# Designing a minibinder against an Acinetobacter glyoxalase-superfamily enzyme

A tyrosine on a loop marks this target site, which also includes a tryptophan and a methionine on strands and a loop with two adjacent glycines. The target is a glyoxalase superfamily enzyme from Acinetobacter, possibly a 3-demethylubiquinone-9 3-methyltransferase, and the sequence may be one domain of it.

Target: MTHSIYPCLWFEENAQAAFEWYGSIFPHSHMIETNPYAAKASFSGVPFLGMNGGPTFHPNPSISFMVICESQNEIDHLWNRLIEGGSILMELGQYAWSDYYGWLQDQYGFSWQIHPENLSEIFKQNPRAQAAAFKMKKLVIEDLIHA

Starting binder: YMDPKDMTWEEVQKEHEELKAEIYELNKIIDEADDPNSPEIIAVKKTLQKVKKRLVKVLSYLVFQKEKNQ

Structure prediction before any mutation:
């Protein structure tokens, strides 16, 4: 069974600019269509619609996008770009559920949780990698893979 | 309010801009109010909800029916 669900984001007036910005951040991204009322884009293979509806609605952290990354460099790149003009909900770092996780609200008010997936599987199978991760002030994913 | 399908494209576009401006002004009145529970502010909040519903309908028409201006 195939069903598509895709997000529709509310913007005051700048959906096209926002989607151009996201496209400069997320790999494998492209703009699909724009007009004065909406933008459509694909970000890392996921279709998004943005609507220019004025100050009628405002996003909040009760909905967030989960971004799974394969390396610390990818996490750092996305974090540093998405946080531009935004705010931090949970600092990028180690938590009980992930060795390198963060939660931010971007300059448009949309919330992103950024984290690795592969390291969680490695930690479940390698107690020494878990111990090394707890000693680090800031996780370096490549070091953990080689531990 | 008229159904957007019975309006010209230019009329719908104009209403969209007017509704955004109206929502901005209503938000400002509420934000600057000394007493958010006064009868006057309660009435403004009710009007704001009606205008928001209209804006959603108008914007959805523009987004999904956008080909009328050919």
């Amino acid at each position: 069974m195939t069903h598509s669900i895709y997000p529709c984001l509310w913007f005051e007036e700048n959906a096209q600019a926002a989607f151009e910005w996201y496209g400069s951040i997320f790999p494998h991204s492209h703009m699909i269509e724009t007009n004065p009322y909406a933008a459509k884009a694909s970000f890392s293979g996921v279709p998004f619609l943005g609507m220019n509806g004025g100050p009628t609605f405002h996003p909040n952290p009760s909905i967030s996008f989960m971004v799974i990354c394969e390396s610390q460099n990818e996490i750092d790149h996305l974090w540093n770009r998405l946080i531009e003009g935004g705010s931090i909900l949970m600092e990028l770092g180690q938590y009980a559920w992930s060795d390198y996780y963060g939660w931010l609200q971007d300059q448009y008010g949309f919330s992103w949780q950024i984290h690795p997936e592969n390291l969680s599987e490695i930690f479940k199978q390698n107690p020494r990698a878990q111990a090394a991760a707890f000693k680090m002030k800031k996780l370096v994913i490549e070091d953990l893979i080689h531990a | 309010y008229m159904d957007p399908k019975d309006m010209t494209w230019e009329e719908v576009q104009k209403e969209h801009e007017e509704l955004k401006a109206e929502i901005y002004e209503l938000n400002k009145i509420i934000d600057e109010a000394d007493d958010p529970n006064s009868p006057e502010i309660i009435a403004v909040k009710k009007t704001l909800q009606k205008v928001k519903k209209r804006l959603v309908k108008v914007l959805s028409y523009l987004v999904f029916q956008k080909e009328k201006n050919q």

All structures and outcomes here are computed, with nothing measured in a laboratory.

The 70-residue binder meets the target with two helices. Each variant is made from, and compared with, the current lead, meaning the best design so far. Target residues are labelled as such; all others belong to the binder.

## His16 to Gln, Tyr24 to Phe, Val63 to Ile, Lys66 to Thr

Does this variant show enhanced affinity over the starting design?

Prediction: No, comparable, so the starting design stays. Gln16 loses histidine's hydrogen bond to the backbone of target Asn52, but Lys20 gains one there, perhaps compensating. Phe24 and Ile63 keep their predecessors' contacts. Thr66 gives up a salt bridge with target Glu33 but also removes a positive charge near target Lys40.

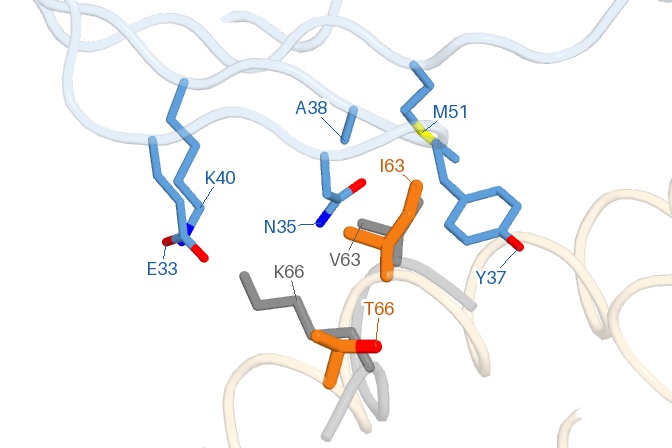
Val63 to Ile and Lys66 to Thr, with old side chains gray, new ones orange, and target residues, including Glu33, Tyr37 and Lys40, blue. Each close-up shows one of several predicted models, with close polar atoms joined by dashes; the text follows the consensus of the predictions, so the two can differ.

## Lys66 to Tyr

After this substitution, does the binder attach better than before?

Prediction: Yes, it attaches better, and Tyr66 is carried forward. On helix 2, lysine pairs with target Glu33 but lies near the like charge of target Lys40. Tyrosine instead rests against target Asn35, Pro36 and Tyr37, while Leu59 also reaches that tyrosine. A broad ring seems to suit this loop, although His16 loses its hydrogen bond.

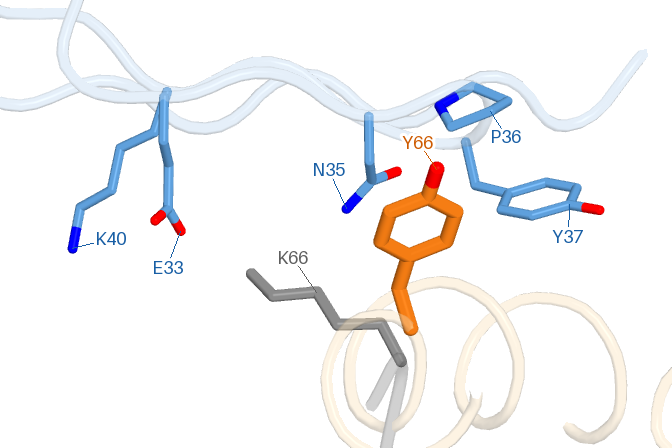
Lys66 to Tyr, with target Glu33, Asn35, Pro36, Tyr37 and Lys40.

## Tyr24 to Arg

Is it true that this variant binds more poorly than the current lead?

Prediction: No, binding is comparable, and Tyr24 stays. On helix 1, tyrosine only grazes target Pro55, whereas arginine lies against it and forms a salt bridge with target Glu12. The cost of drawing charges out of water may cancel the gain.

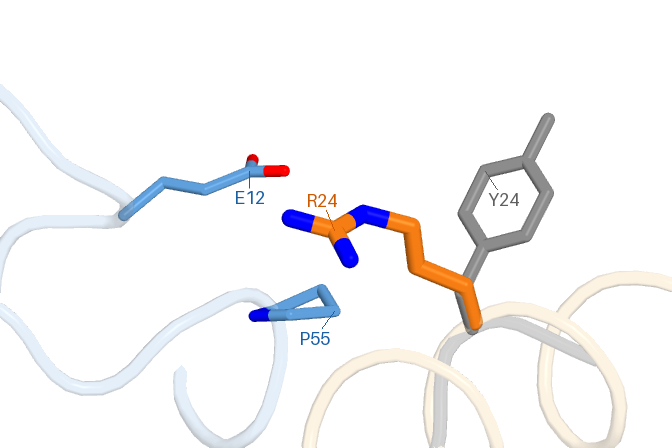
Tyr24 to Arg, with target Glu12 and Pro55.

## Phe64 to Trp

What does this substitution do to the strength of the complex?

Prediction: Nothing notable, so Phe64 stays. Either ring on helix 2 contacts target Leu49, and the larger one finds no additional partner.

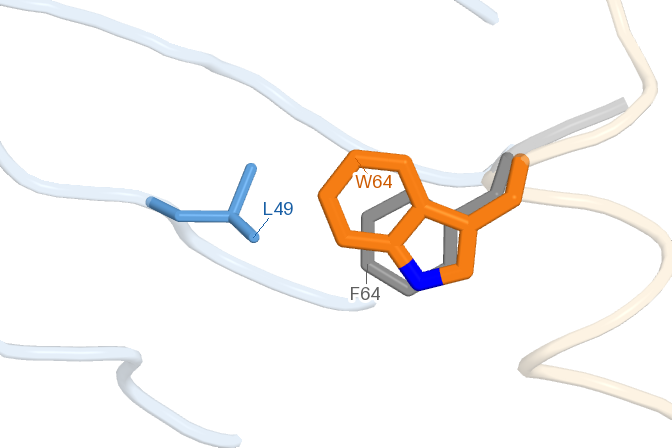
Phe64 to Trp, with target Leu49.

## Lys20 to Glu, Tyr24 to Arg, Val56 to Thr, Leu62 to Tyr

Would these substitutions make binding worse or better?

Prediction: Far worse, and the current lead stands. Beforehand, Lys20 lies along target Gly53 and Gly54, Val56 meets target Trp10 and Phe57, and Leu62 meets target Tyr37. The variant cannot be placed reliably, so its contacts are unknown. Charge reversal, added polarity and added bulk are all possible causes.

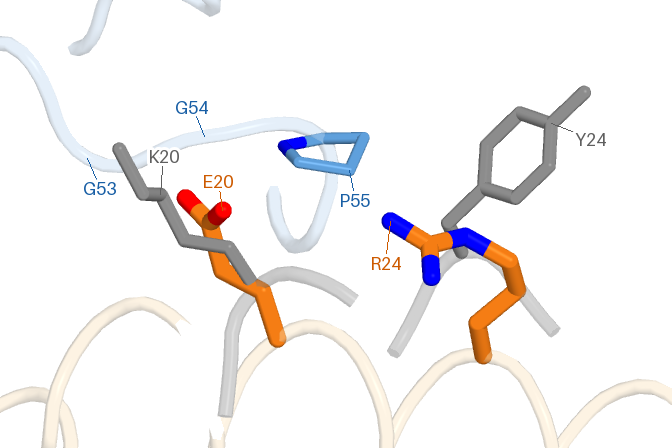
Lys20 to Glu and Tyr24 to Arg, with target Gly53, Gly54 and Pro55.

## His16 to Phe

Does this substitution undermine what the current lead does well?

Prediction: No, it builds on it, and Phe16 is kept. In the current lead, this helix 1 histidine contacts target Tyr37 but makes no hydrogen bond. Phenylalanine keeps that contact and covers target Gly53, which Lys20 and Leu55 relinquish. A nonpolar ring plausibly fits better between a tyrosine and a glycine's bare backbone.

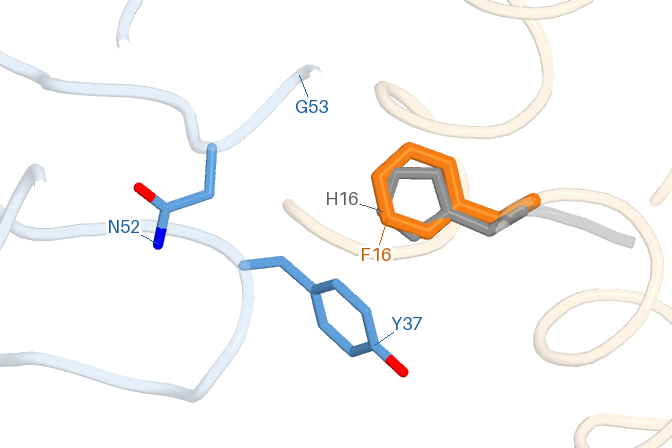
His16 to Phe, with target Tyr37, Asn52 and Gly53.

## Asn27 to Met, Val56 to Phe, Ser60 to Val, Val63 to Trp

Does this variant show enhanced affinity over the current lead?

Prediction: No, greatly diminished, and it is dropped. Trp63 reaches target Leu49 but loses valine's contacts with target Tyr37 and Met51. Hydrogen bonds from positions 27 and 52 to the backbone of target Pro55 and Thr56 also vanish. Although Phe56 gains target Trp10, the combined bulk may unseat the helices.

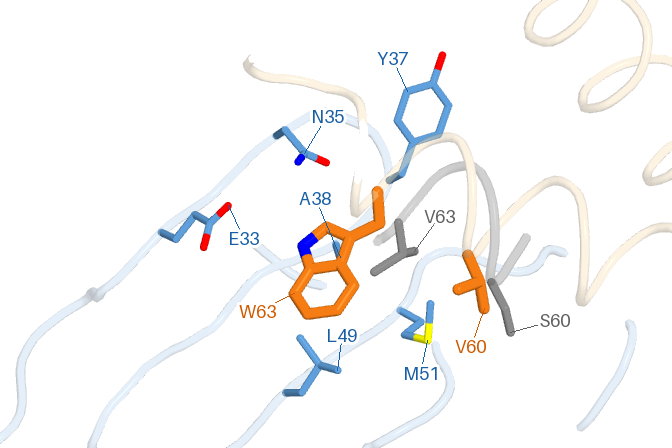
Val63 to Trp and Ser60 to Val, with target Tyr37, Ala38, Leu49 and Met51.

## Phe16 to Met, Ile23 to Val, Val56 to Phe, Leu62 to Glu

With these substitutions, does the binder attach better?

Prediction: No, far less well, so none is kept. No dependable binding arrangement emerges. Removing the Phe16 ring and putting a charge at position 62 could both disturb packing around target Tyr37, but no single substitution can be blamed.

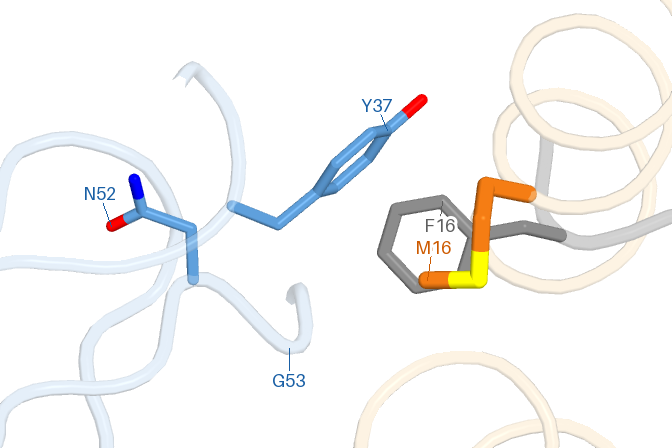
Phe16 to Met, with target Tyr37, Asn52 and Gly53.

## Ser60 to Thr

Is a colleague correct to expect poorer binding from this variant?

Prediction: No, binding is comparable, and Ser60 stays. Both side chains merely brush target Met51 from helix 2, so the extra methyl group apparently adds little.

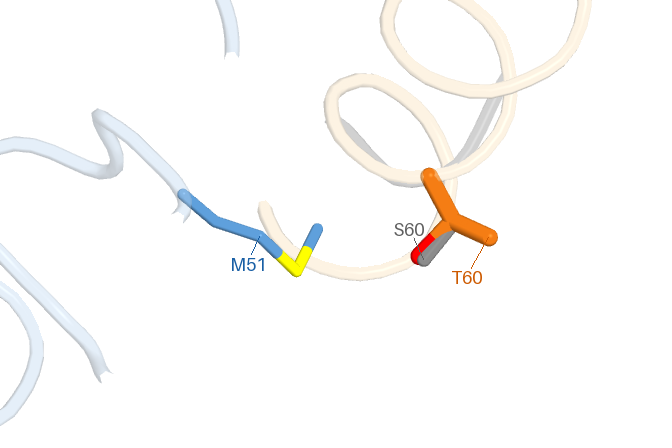
Ser60 to Thr, with target Met51.

## Phe16 to Lys, Leu62 to Met, Val63 to Phe, Tyr66 to Asn

What do these substitutions do to the strength of the complex?

Prediction: They weaken it greatly and are discarded. All four original side chains touch target Tyr37, so disrupting its nonpolar surroundings is a likely cause. The variant's placement is too uncertain to describe new contacts.

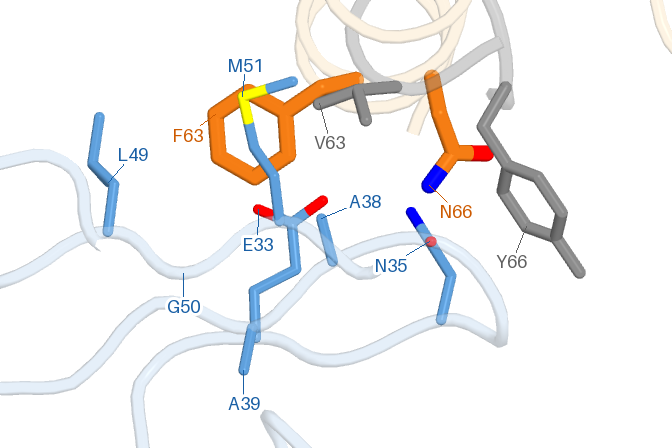
Val63 to Phe and Tyr66 to Asn, with target Asn35, Ala38, Leu49 and Met51.

## Tyr24 to Arg, alongside Phe16

Would this substitution now make binding worse or better?

Prediction: Neither, and Tyr24 stays. Arginine again pairs with target Glu12 and contacts target Pro55. Lys20 also reaches that proline, but Asn27 loses its hydrogen bond to the proline's backbone, possibly an even trade.

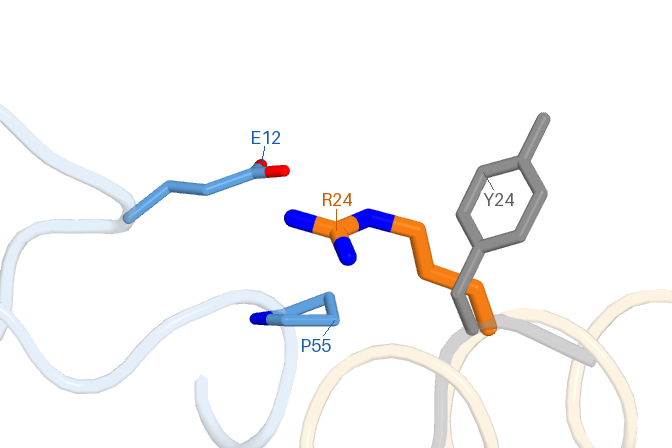
Tyr24 to Arg, beside target Glu12 and Pro55.

## Tyr1 to Ser, Glu10 to Lys, Ile23 to Val, Leu55 to Val

Do these substitutions undermine the current lead?

Prediction: No, they improve on it, and all four are carried forward. Positions 1 and 10 have no lasting target contact before or after. Val23 on helix 1 keeps target Pro55 but loses target Thr56, while Val55 on helix 2 retains target Trp10 and Thr56. Smaller side chains may seat more easily, but the contacts do not explain the gain.

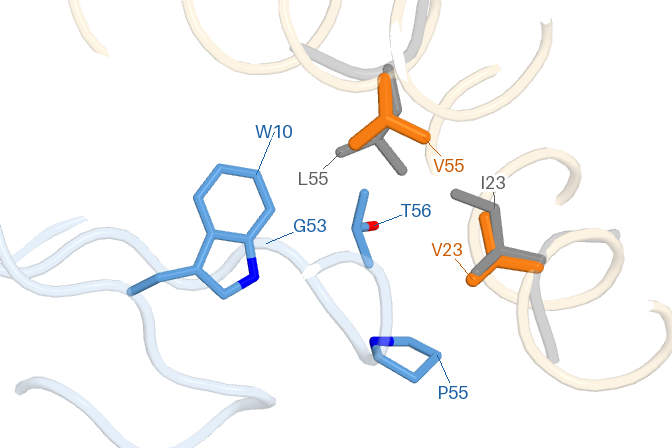
Leu55 to Val and Ile23 to Val, with target Trp10, Gly53, Pro55 and Thr56.

## Lys52 to Arg, Val55 to Thr, Leu62 to Lys, Val63 to Ile

Does this variant show enhanced affinity over the current lead?

Prediction: No, greatly diminished, and it is set aside. Arg52 and Ile63 preserve the earlier contacts, but Thr55 loses target Trp10. Lys62 brings a charge beside target Tyr37, which trades contact with Phe16 for Trp9. Added polarity beside these target rings may be responsible.

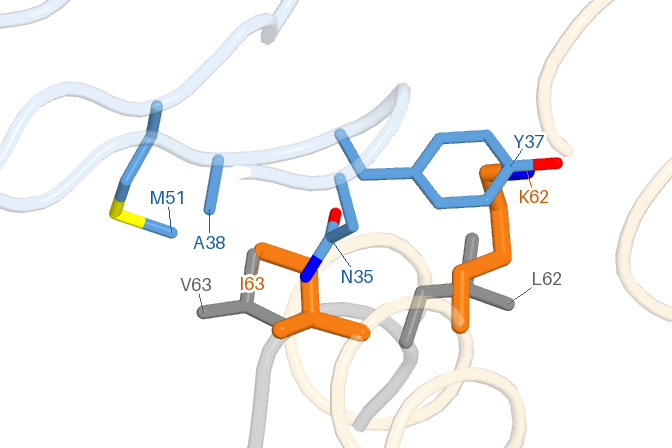
Val63 to Ile and Leu62 to Lys, with target Asn35, Tyr37, Ala38 and Met51.

## Tyr24 to Arg, Ser60 to Thr, Phe64 to Glu, Gln65 to Asn

After these substitutions, does the binder attach better than before?

Prediction: Yes, and this variant becomes the current lead. Arg24 forms its salt bridge with target Glu12, and Lys20 regains target Gly53. Thr60 still skims target Met51, Glu64 gives up target Leu49, and position 65 remains without a steady partner. Arg24 and Thr60 each changed little alone, so the gain may come from the other two or from the combination.

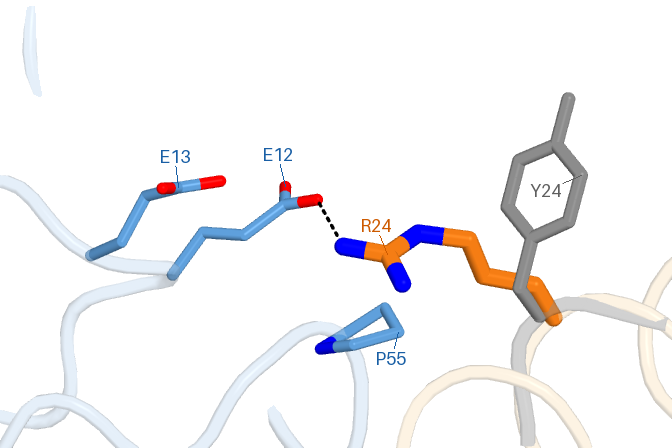
Tyr24 to Arg, with target Glu12, Glu13 and Pro55.

## Asn27 to Arg

Is it true that this variant binds more poorly than the current lead?

Prediction: No, binding is comparable, and Asn27 stays. This helix 1 asparagine now only grazes target Pro55. Arginine gains a hydrogen bond to target His58, perhaps offset by Lys52 losing its bond to the backbone of target Thr56.

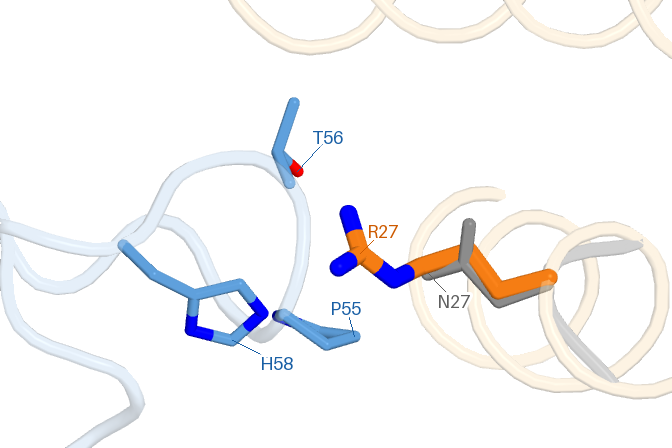
Asn27 to Arg, with target Pro55, Thr56 and His58.

## Arg24 to Tyr

What does this reversal do to the strength of the complex?

Prediction: Nothing notable, and Arg24 stays. Tyrosine loses the salt bridge with target Glu12 and most contact with target Pro55, suggesting that neither accounts for the earlier gain.

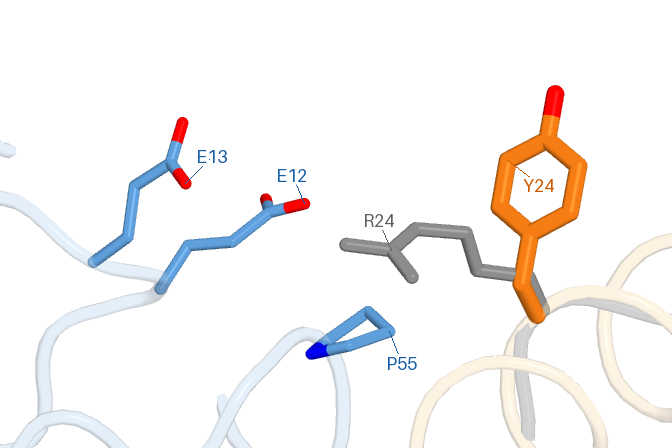
Arg24 to Tyr, with target Glu12, Glu13 and Pro55.

## Lys52 to Leu, Val56 to Ile, Leu59 to Asn, Leu62 to Val

Would these substitutions make binding worse or better?

Prediction: Far worse, so the current lead stands. From helix 2, Leu59 spans target Trp10, Tyr37, Met51 and Asn52, whereas asparagine keeps only the tryptophan. Leu52 cannot make lysine's hydrogen bond, and Ile56 loses target Trp10. A polar amide probably suits this nonpolar centre poorly, though its effect is not isolated.

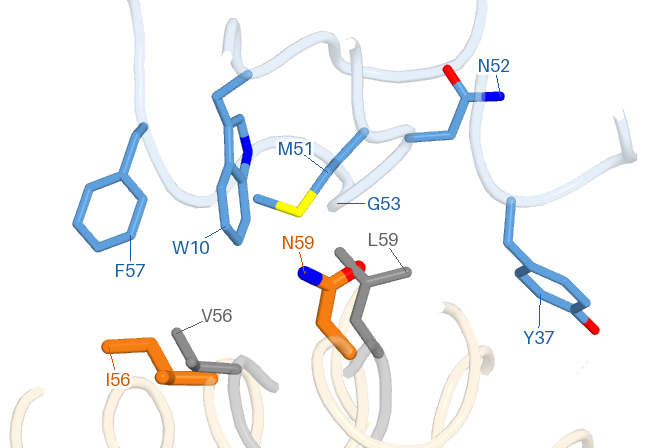
Leu59 to Asn and Val56 to Ile, with target Trp10, Tyr37, Met51, Asn52 and Phe57.

## Arg24 to Lys, Val55 to Ser, Val56 to Ile, Leu62 to Ala

Do these substitutions undermine the current lead?

Prediction: Yes, they undermine it and are not kept. Lys24 preserves the salt bridge, but Ser55 and Ile56 both lose target Trp10. Ala62 still touches target Tyr37, while Gln13 loses its hydrogen bond to that residue. Thinner packing around both rings is a plausible cause.

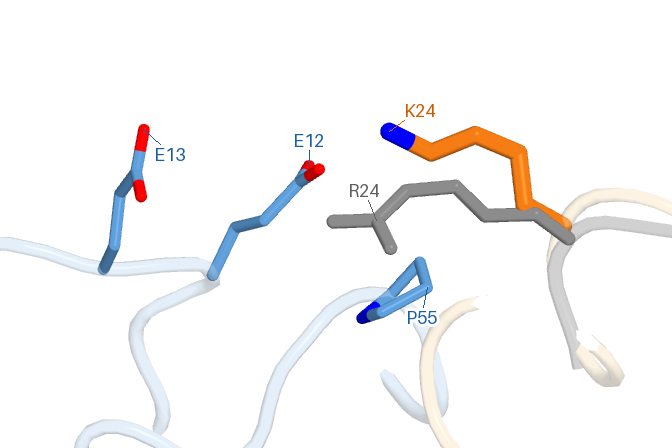
Arg24 to Lys, with target Glu12, Glu13 and Pro55.

## Tyr66 to Lys

Does this variant show enhanced affinity over the current lead?

Prediction: No, diminished, and Tyr66 stays. Lysine restores the salt bridge with target Glu33 and still touches target Asn35, but leaves target Pro36 and Tyr37. Again, ring packing appears more valuable here than the charge pair.

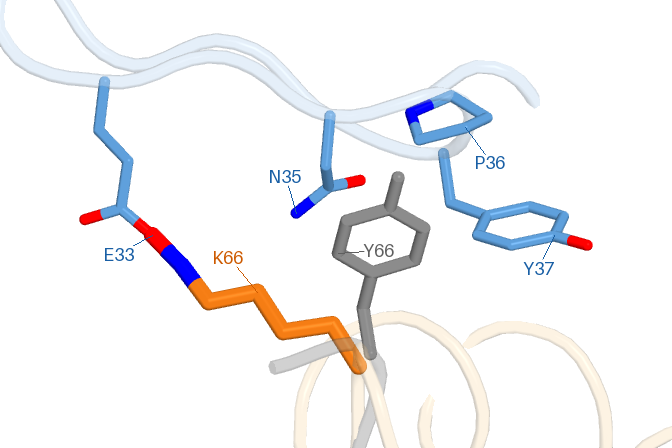
Tyr66 to Lys, with target Glu33, Asn35, Pro36 and Tyr37.

## What this target wants from a binder

The best design overall carries Ser1, Lys10, Phe16, Val23, Arg24, Val55, Thr60, Glu64, Asn65 and Tyr66. It is predicted to bind far better than the start, with a confidently modelled interface.

Final binder: SMDPKDMTWKEVQKEFEELKAEVRELNKIIDEADDPNSPEIIAVKKTLQKVKKRVVKVLTYLVENYEKNQ

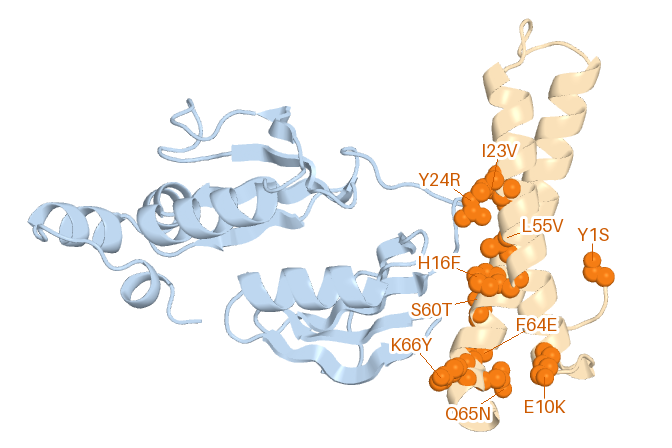
The final complex, with the target pale blue, the binder pale orange, and side chains that differ from the start as orange spheres.

The predictions favor surrounding target Tyr37 with aromatic and nonpolar side chains. Phe16 and Tyr66 have the clearest support, since each helps as a single substitution. Leu59, Leu62 and Val63 complete that cluster, and Gln13 adds a hydrogen bond.

With less certainty, because the evidence comes from combined substitutions, they favor compact nonpolar residues at 55 and 56 against target Trp10. Lys20, Val23 and Lys52 line the target loop from Gly53 to Thr56, the last donating a hydrogen bond to its backbone. Positions 24, 27, 60 and 64 tolerate the single substitutions tried.

The predictions disfavor combinations that put polar residues at 55 or 59, charges at 62, or large rings at 56 and 63. They give little reward for a salt bridge to target Glu12, and they count against trading the ring at 66 for a salt bridge to target Glu33.